Editing a minibinder against a DUF3027 domain-containing protein

Target, a DUF3027 domain-containing protein: MTDAARPGSAEGRPWSGDDAGHNDACHQRWRQRLRRDTGGPGYREKWYDEQCGGCRYWIALRGELGRDYGACTHPGSAHDGQVRFEHDGCPVFTERADGSFG

Starting binder: GLSPEIKDEFMDLFKDMANLIKFYKELNGGSSEPTDEQLELIKEEILEIIKNSDYSEEDKAELVVLVDKFIELHKKNPGKLSGNKILAAVILQ

The two are predicted to dock like this:
Amino acid sequence: MTDAARPGSAEGRPWSGDDAGHNDACHQRWRQRLRRDTGGPGYREKWYDEQCGGCRYWIALRGELGRDYGACTHPGSAHDGQVRFEHDGCPVFTERADGSFG
Amino acid sequence: GLSPEIKDEFMDLFKDMANLIKFYKELNGGSSEPTDEQLELIKEEILEIIKNSDYSEEDKAELVVLVDKFIELHKKNPGKLSGNKILAAVILQ
Repeated sequence: MTDAARPGSAEGRPWSGDDAGHNDACHQRWRQRLRRDTGGPGYREKWYDEQCGGCRYWIALRGELGRDYGACTHPGSAHDGQVRFEHDGCPVFTERADGSFG
Repeated sequence: GLSPEIKDEFMDLFKDMANLIKFYKELNGGSSEPTDEQLELIKEEILEIIKNSDYSEEDKAELVVLVDKFIELHKKNPGKLSGNKILAAVILQ
């Protein structure tokens, strides 16, 4: 408790989405839990054409984490309400009309 | 086949290409596919990203080939294949 750094001493902590250190640490933890390296042994080849980041029901997280992660909002998916890696796949994938990703 | 490293690196470029394709569709009025000239502009932008990256020179050479194949499949299949299916065709072949 004698750490010189104190919360709020510089007008409070920024929102965590604007905190690069927080985002980097979060990305490192989530890579282990949520991301499968594309092309690695845990990545399924059928996922290349059904990726969550291209799904109609994908909503990217706000801020830096949204570059890799988003929420599934598909009511018929087992992943509804969960944070997903954008390159994960889903058997009920629904393509966006505009072809966008992310 | 392709190494896991190349597949992972190409997936990052795929995201950029998909969003550039969306950008050009919007310029064309929202439903028209990018023209062949617009697809070449997308390719040029992605090749510049590869050039300026910290990927190895061996990886850069492989990624250039994959980007070219992706763009050519789009040109040959206007409106017929989604970007995800073209990605799968490039990565799995």

All structures and binding effects here are computed predictions, and none is an experimental measurement.

What does the edit K15F, in helix 1 of the starting binder, do?

Prediction: Predicted affinity falls sharply. Binder Lys15 forms a salt bridge with target Glu86, hydrogen-bonds to the backbone of target Arg67 and rests against target Phe101. Phenylalanine can supply neither polar interaction, which may be why this mutant has no reliable modelled placement. The starting binder remains the working design, on which edits are made.

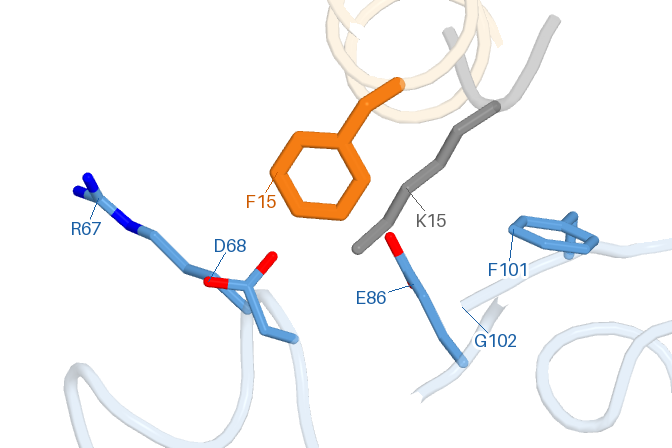
K15F near target Arg67, Glu86 and Phe101, with the old side chain gray, the new one orange and target residues blue. Throughout, dashed lines are the polar contacts of just the one model drawn; the description keeps to bonds found in a majority of the models.

What if the same position takes the opposite charge, with K15E?

Prediction: Predicted affinity falls, though less steeply. The mutant's binding position is uncertain, but glutamate would put a negative charge beside target Glu86, and its side chain has no hydrogen to donate to the backbone of target Arg67. The binder keeps Lys15.

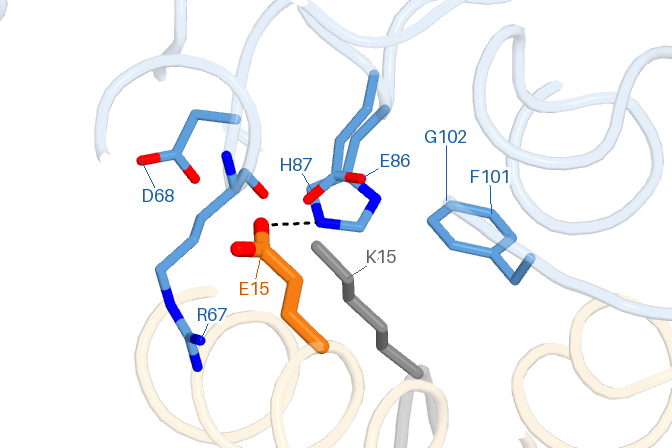
K15E beside target Arg67, Asp68 and Glu86.

How does tryptophan fare there, in K15W?

Prediction: There is a large fall in predicted affinity, and no dependable complex emerges. As with phenylalanine, a bulky neutral ring seems a poor substitute for a flexible chain that carries a positive charge to target Glu86.

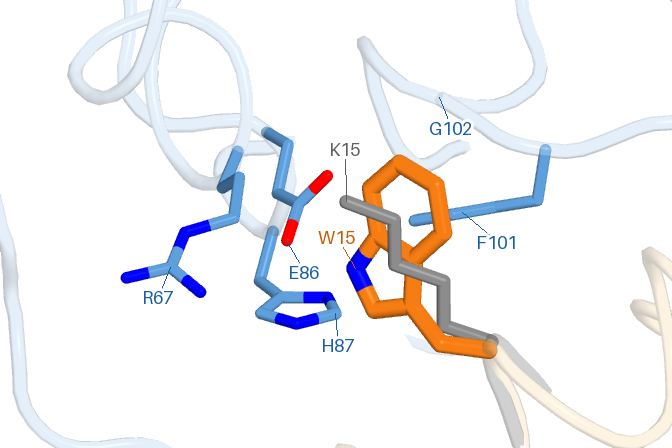
K15W overlaid on the earlier pose, near target Arg67, Glu86 and Phe101.

What comes of combining D8P and F14E in helix 1 with K85V in helix 4?

Prediction: Predicted affinity falls a long way. In the working design, Asp8 hydrogen-bonds to target Thr38, Phe14 lies against target Phe101, and Lys85 pairs with target Asp49. The mutant cannot be placed with confidence. Proline may distort the helix, glutamate suits an aromatic neighbor poorly, and valine cannot form a salt bridge, so any of them could contribute.

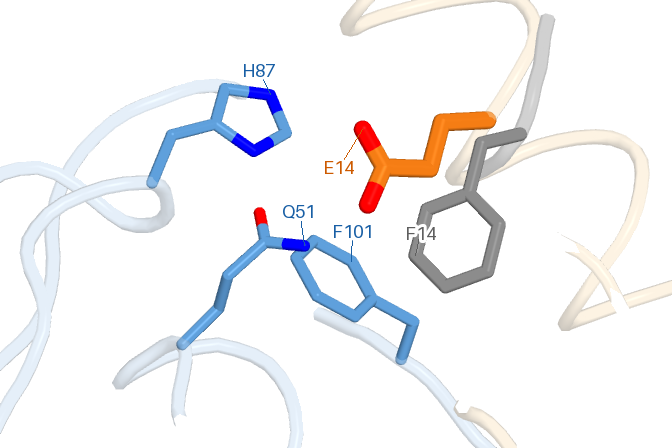
F14E overlaid on the earlier pose, near target Gln51, His87 and Phe101.

What happens when K22A shortens a side chain farther along helix 1?

Prediction: Predicted affinity rises, and K22A enters the working design. Binder Ala22 still touches target Asp98 and Ser100, although lysine's salt bridge to Asp98 is gone. Meanwhile, binder Asn19 settles against target Phe101, and binder Glu26 no longer sits close to the like-charged target Asp98. A better fit with less repulsion may outweigh the lost bridge.

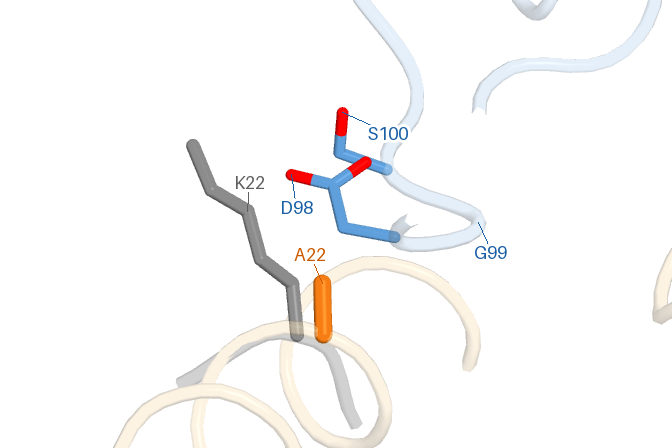
K22A beside target Asp98, Gly99 and Ser100.

Does P4Q, near the beginning of helix 1, make a difference?

Prediction: Predicted affinity falls steeply, so the proline stays. Binder Pro4 rests on target Gly39, whereas the mutant has no trustworthy placement. That modest contact hardly explains so large a loss; proline's rigidity may help shape the start of the helix.

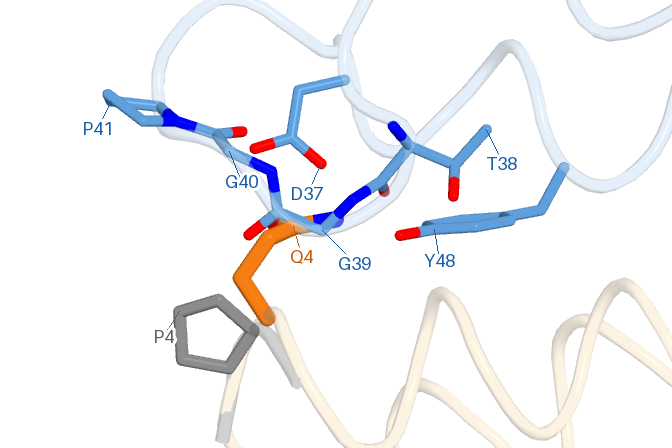
P4Q overlaid on the earlier pose, near target Thr38, Gly39 and Gly40.

How do A22L and K25G act together in helix 1?

Prediction: The pair makes predicted affinity fall sharply. Binder Ala22 fits against target Asp98 and Ser100, and binder Lys25 hydrogen-bonds to the backbone of target Ala97. The mutant's contacts are uncertain, but leucine may crowd this target loop, while glycine removes a bonding side chain and tends to loosen helices.

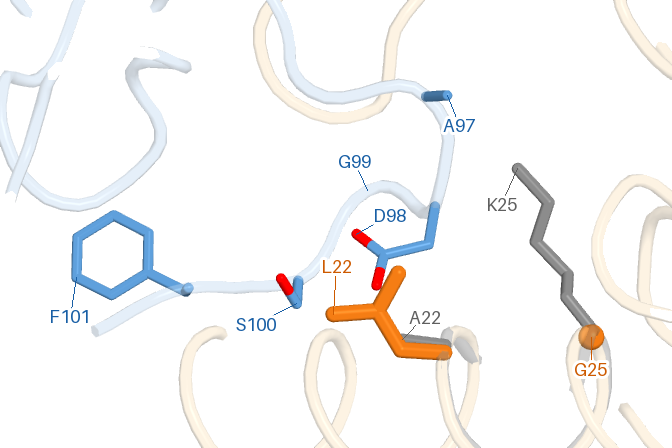
A22L and K25G overlaid on the earlier pose, near target Ala97, Asp98 and Ser100.

What about M11V, K15N and A18T, all in helix 1?

Prediction: Predicted affinity falls far below that of the working design, with no clear binding arrangement. Binder Met11 normally reaches target Thr38, Tyr48, Gln51 and His87, and valine may be too short for that. Asparagine gives up the charge of binder Lys15, and threonine adds bulk where binder Ala18 skims target Gly99 to Phe101. Their separate effects are unknown.

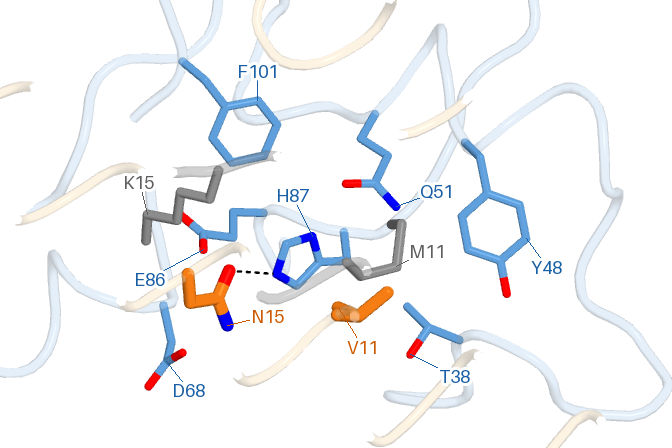
M11V and K15N among target Thr38, Tyr48, Glu86 and His87.

How does helix 4 respond to G83L, N84Y and I91W?

Prediction: A steep fall in predicted affinity follows. Beforehand, binder Gly83 has no lasting target contact, binder Asn84 touches target Asp49, and binder Ile91 leans on target Tyr48. Every replacement is larger, so crowding is plausible, but the modelled complex is too uncertain to locate a clash.

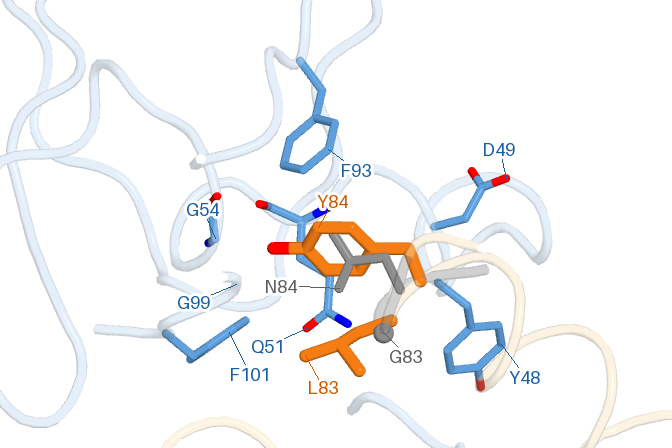
N84Y and G83L overlaid on the earlier pose, near target Asp49, Phe93 and Gly99.

What is the effect of D8S in helix 1, H74K in helix 3 and A88K in helix 4?

Prediction: Together they make predicted affinity rise, and all are carried forward. Where binder Ala88 only grazes target Tyr48 and Asp49, Lys88 lies against both and forms a salt bridge with Asp49. Binder Ser8 gives up a hydrogen bond to target Thr38 but removes a negative charge near target Asp37. Binder position 74 has no stable contact before or after, and binder Leu87 eases off target Tyr48. Better charge matching probably helps, though no edit is isolated here.

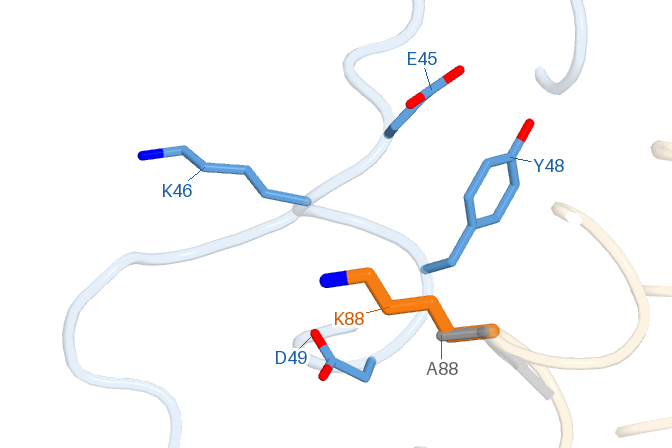
A88K beside target Glu45, Tyr48 and Asp49.

Where do N19S and A22T in helix 1 lead when joined by N84K in helix 4?

Prediction: Predicted affinity falls heavily, and the mutant's position on the target is unresolved. In the working design, Asn19 hydrogen-bonds to the backbone of target Phe101, Ala22 meets target Asp98 and Ser100, and Asn84 hydrogen-bonds to target Glu95. Serine may not reach, threonine may crowd, and lysine may fit badly despite its acidic neighbors.

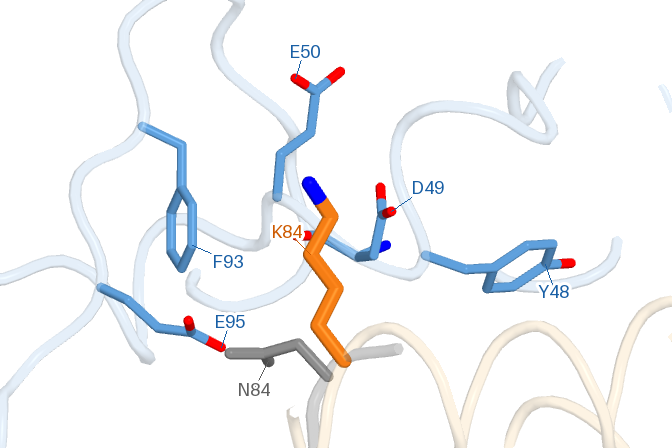
N84K overlaid on the earlier pose, near target Asp49, Glu50 and Glu95.

What does N84Q do on its own?

Prediction: Predicted affinity is essentially unchanged, and the edit is set aside. The longer binder Gln84 keeps touching target Asp49, reaches target Gln51 and Phe93, and hydrogen-bonds to the target backbone at Glu50 and Gln51. Losing asparagine's bond to target Glu95 may offset those gains.

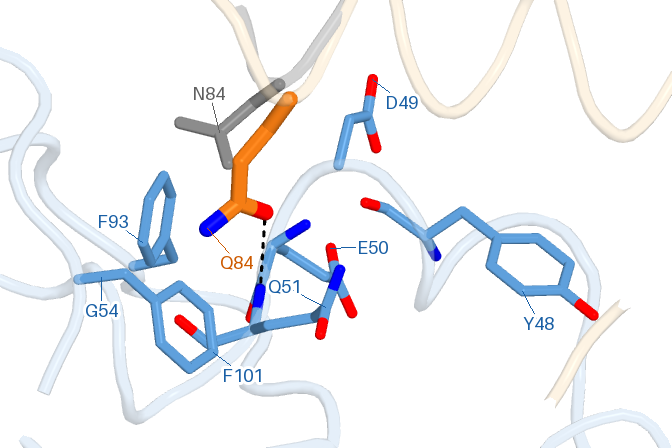
N84Q among target Asp49, Glu50, Gln51 and Phe93.

What if K15M and N19Y in helix 1 accompany S82R in the loop before helix 4?

Prediction: Predicted affinity falls greatly, leaving no credible placement. Methionine cannot reproduce the salt bridge from binder Lys15 to target Glu86. The larger tyrosine and arginine may also disrupt the hydrogen bonds from binder Asn19 to the backbone of target Phe101 and from binder Ser82 to target Glu95.

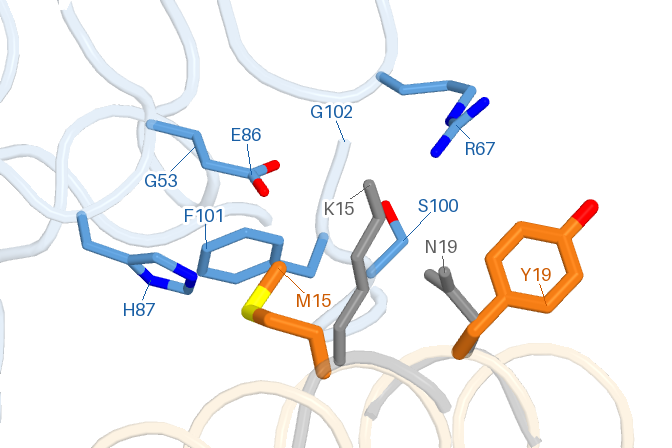
K15M and N19Y overlaid on the earlier pose, near target Arg67, Glu86 and Phe101.

How do the neighboring helix 4 edits G83N and N84Q fare as a pair?

Prediction: Predicted affinity rises, and both join the working design. Binder Asn83 hydrogen-bonds to the backbone of target Gly99, where glycine offers no steady contact. Binder Gln84 makes the same contacts as when introduced alone. Since that mutant is neutral, the gain points to Asn83, although it may need Gln84 beside it.

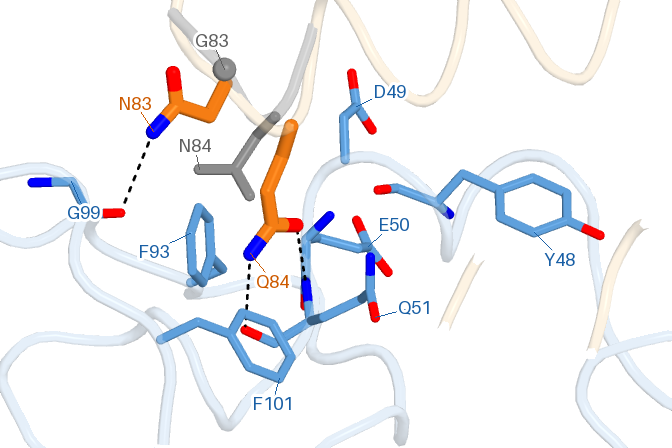
N84Q and G83N near target Glu50, Gln51, Phe93 and Gly99.

What follows from F14N in helix 1 with L87F in helix 4?

Prediction: This mutant's predicted affinity falls. Binder Phe87 sits more fully against target Tyr48 than leucine does, but binder Asn14 loses phenylalanine's contact with target Phe101 and only brushes target Gln51. The aromatic contact lost may be worth more than the one gained, though neither edit is tested alone.

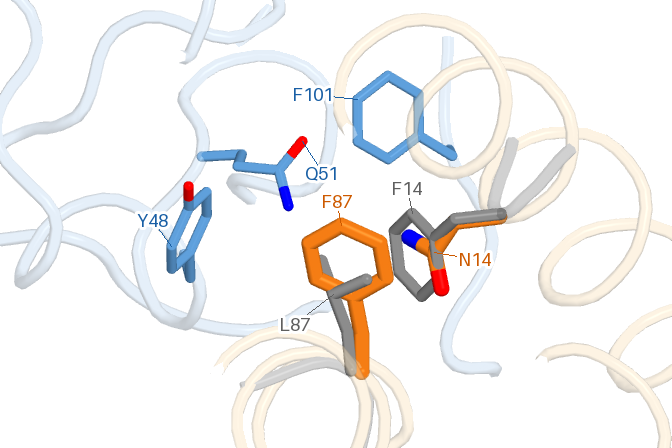
L87F and F14N near target Tyr48, Gln51 and Phe101.

And F14Q and K15M in helix 1, combined with K88R in helix 4?

Prediction: Here too predicted affinity falls. Binder Gln14 only skims target Gln51 and Phe101. Binder Met15 touches target Glu86, His87 and Phe101 but lacks lysine's salt bridge and hydrogen bond. Binder Arg88 bonds to the backbone of target Glu45, yet no longer forms a salt bridge with target Asp49. Each edit gives something up, so the cost may be shared.

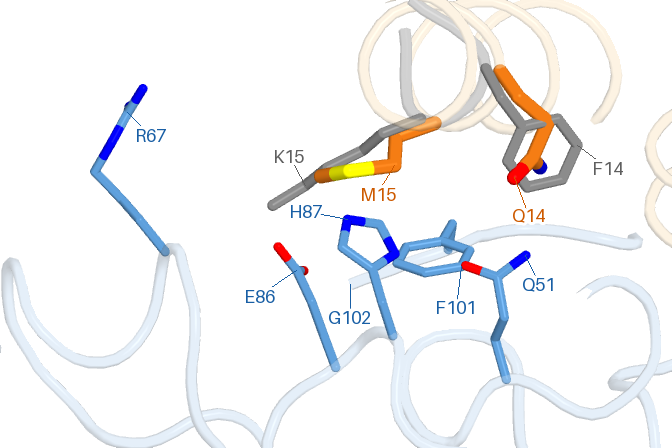
K15M and F14Q among target Gln51, Glu86, His87 and Phe101.

What happens when S8D and Q84N restore starting residues alongside L87F?

Prediction: The result is a large fall in predicted affinity. Binder Asp8 gains hydrogen bonds to target Thr38 and Gly39 but again brings a negative charge near target Asp37. Binder Asn84 loses glutamine's bonds to the target backbone at Glu50 and Gln51, while binder Phe87 leans on target Tyr48. Repulsion and lost bonds may outweigh the new contacts, and L87F could itself be costly.

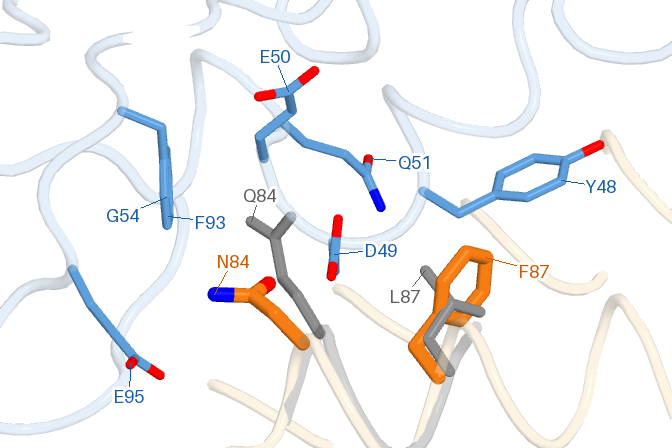
Q84N and L87F near target Tyr48, Glu50, Gln51 and Phe93.

What does the single helix 4 edit K88S change?

Prediction: Predicted affinity falls, and the lysine is retained. Binder Ser88 scarcely reaches target Tyr48 and Asp49, and the salt bridge disappears, as does the hydrogen bond from binder Ser82 to target Glu95. This suggests that lysine's length and charge both matter here.

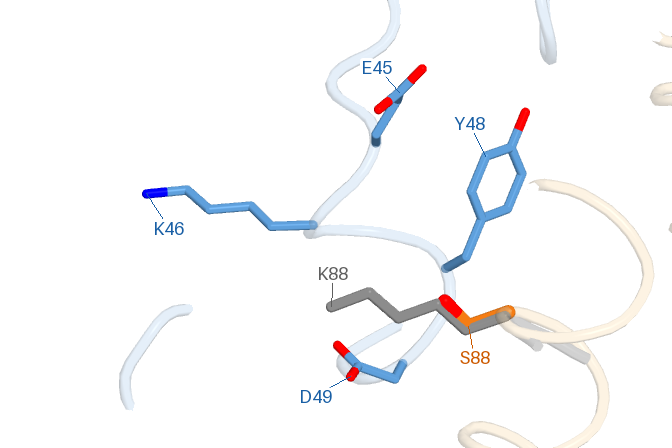
K88S beside target Glu45, Tyr48 and Asp49.

Which design is best overall?

It is the working design carrying D8S, K22A, H74K, G83N, N84Q and A88K. Its predicted affinity is far above that of the starting binder, and its interface is modelled with confidence.

Final binder: GLSPEIKSEFMDLFKDMANLIAFYKELNGGSSEPTDEQLELIKEEILEIIKNSDYSEEDKAELVVLVDKFIELKKKNPGKLSNQKILKAVILQ

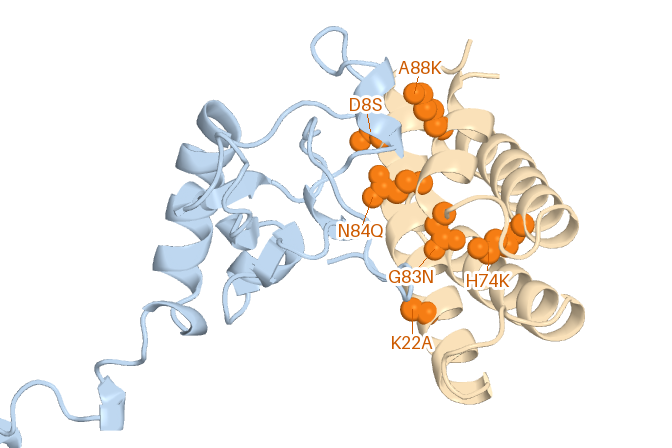
The final complex, with the target pale blue, the binder pale orange and side chains that differ from the start as orange spheres.

What does this target want from a binder?

Along binder helix 1, the predictions favor Lys15, whose amine suits target Glu86 and the backbone of target Arg67, and Pro4 against target Gly39. They also favor small Ala22 over lysine beside target Asp98. Combined edits suggest keeping hydrophobic Met11 against target Tyr48 and His87, aromatic Phe14 against target Phe101, and the hydrogen bonds from binder Asn19 and Lys25 to the target backbone.

Along binder helix 4, the predictions favor the amides Asn83 and Gln84 together for backbone hydrogen bonds, and long, positive Lys88, which joins binder Lys85 at target Asp49. The best design also keeps nonpolar Ile91 and Leu92 on target Tyr48, and Ser82 bonded to target Glu95.

The predictions argue against aromatic or acidic residues at binder position 15, glutamine at 4 and serine at 88. Less certainly, because those edits come in groups, they disfavor polar residues at binder position 14, negative charge at 8, phenylalanine at 87, larger residues at 22, and bulky hydrophobic replacements at 83, 84 and 91.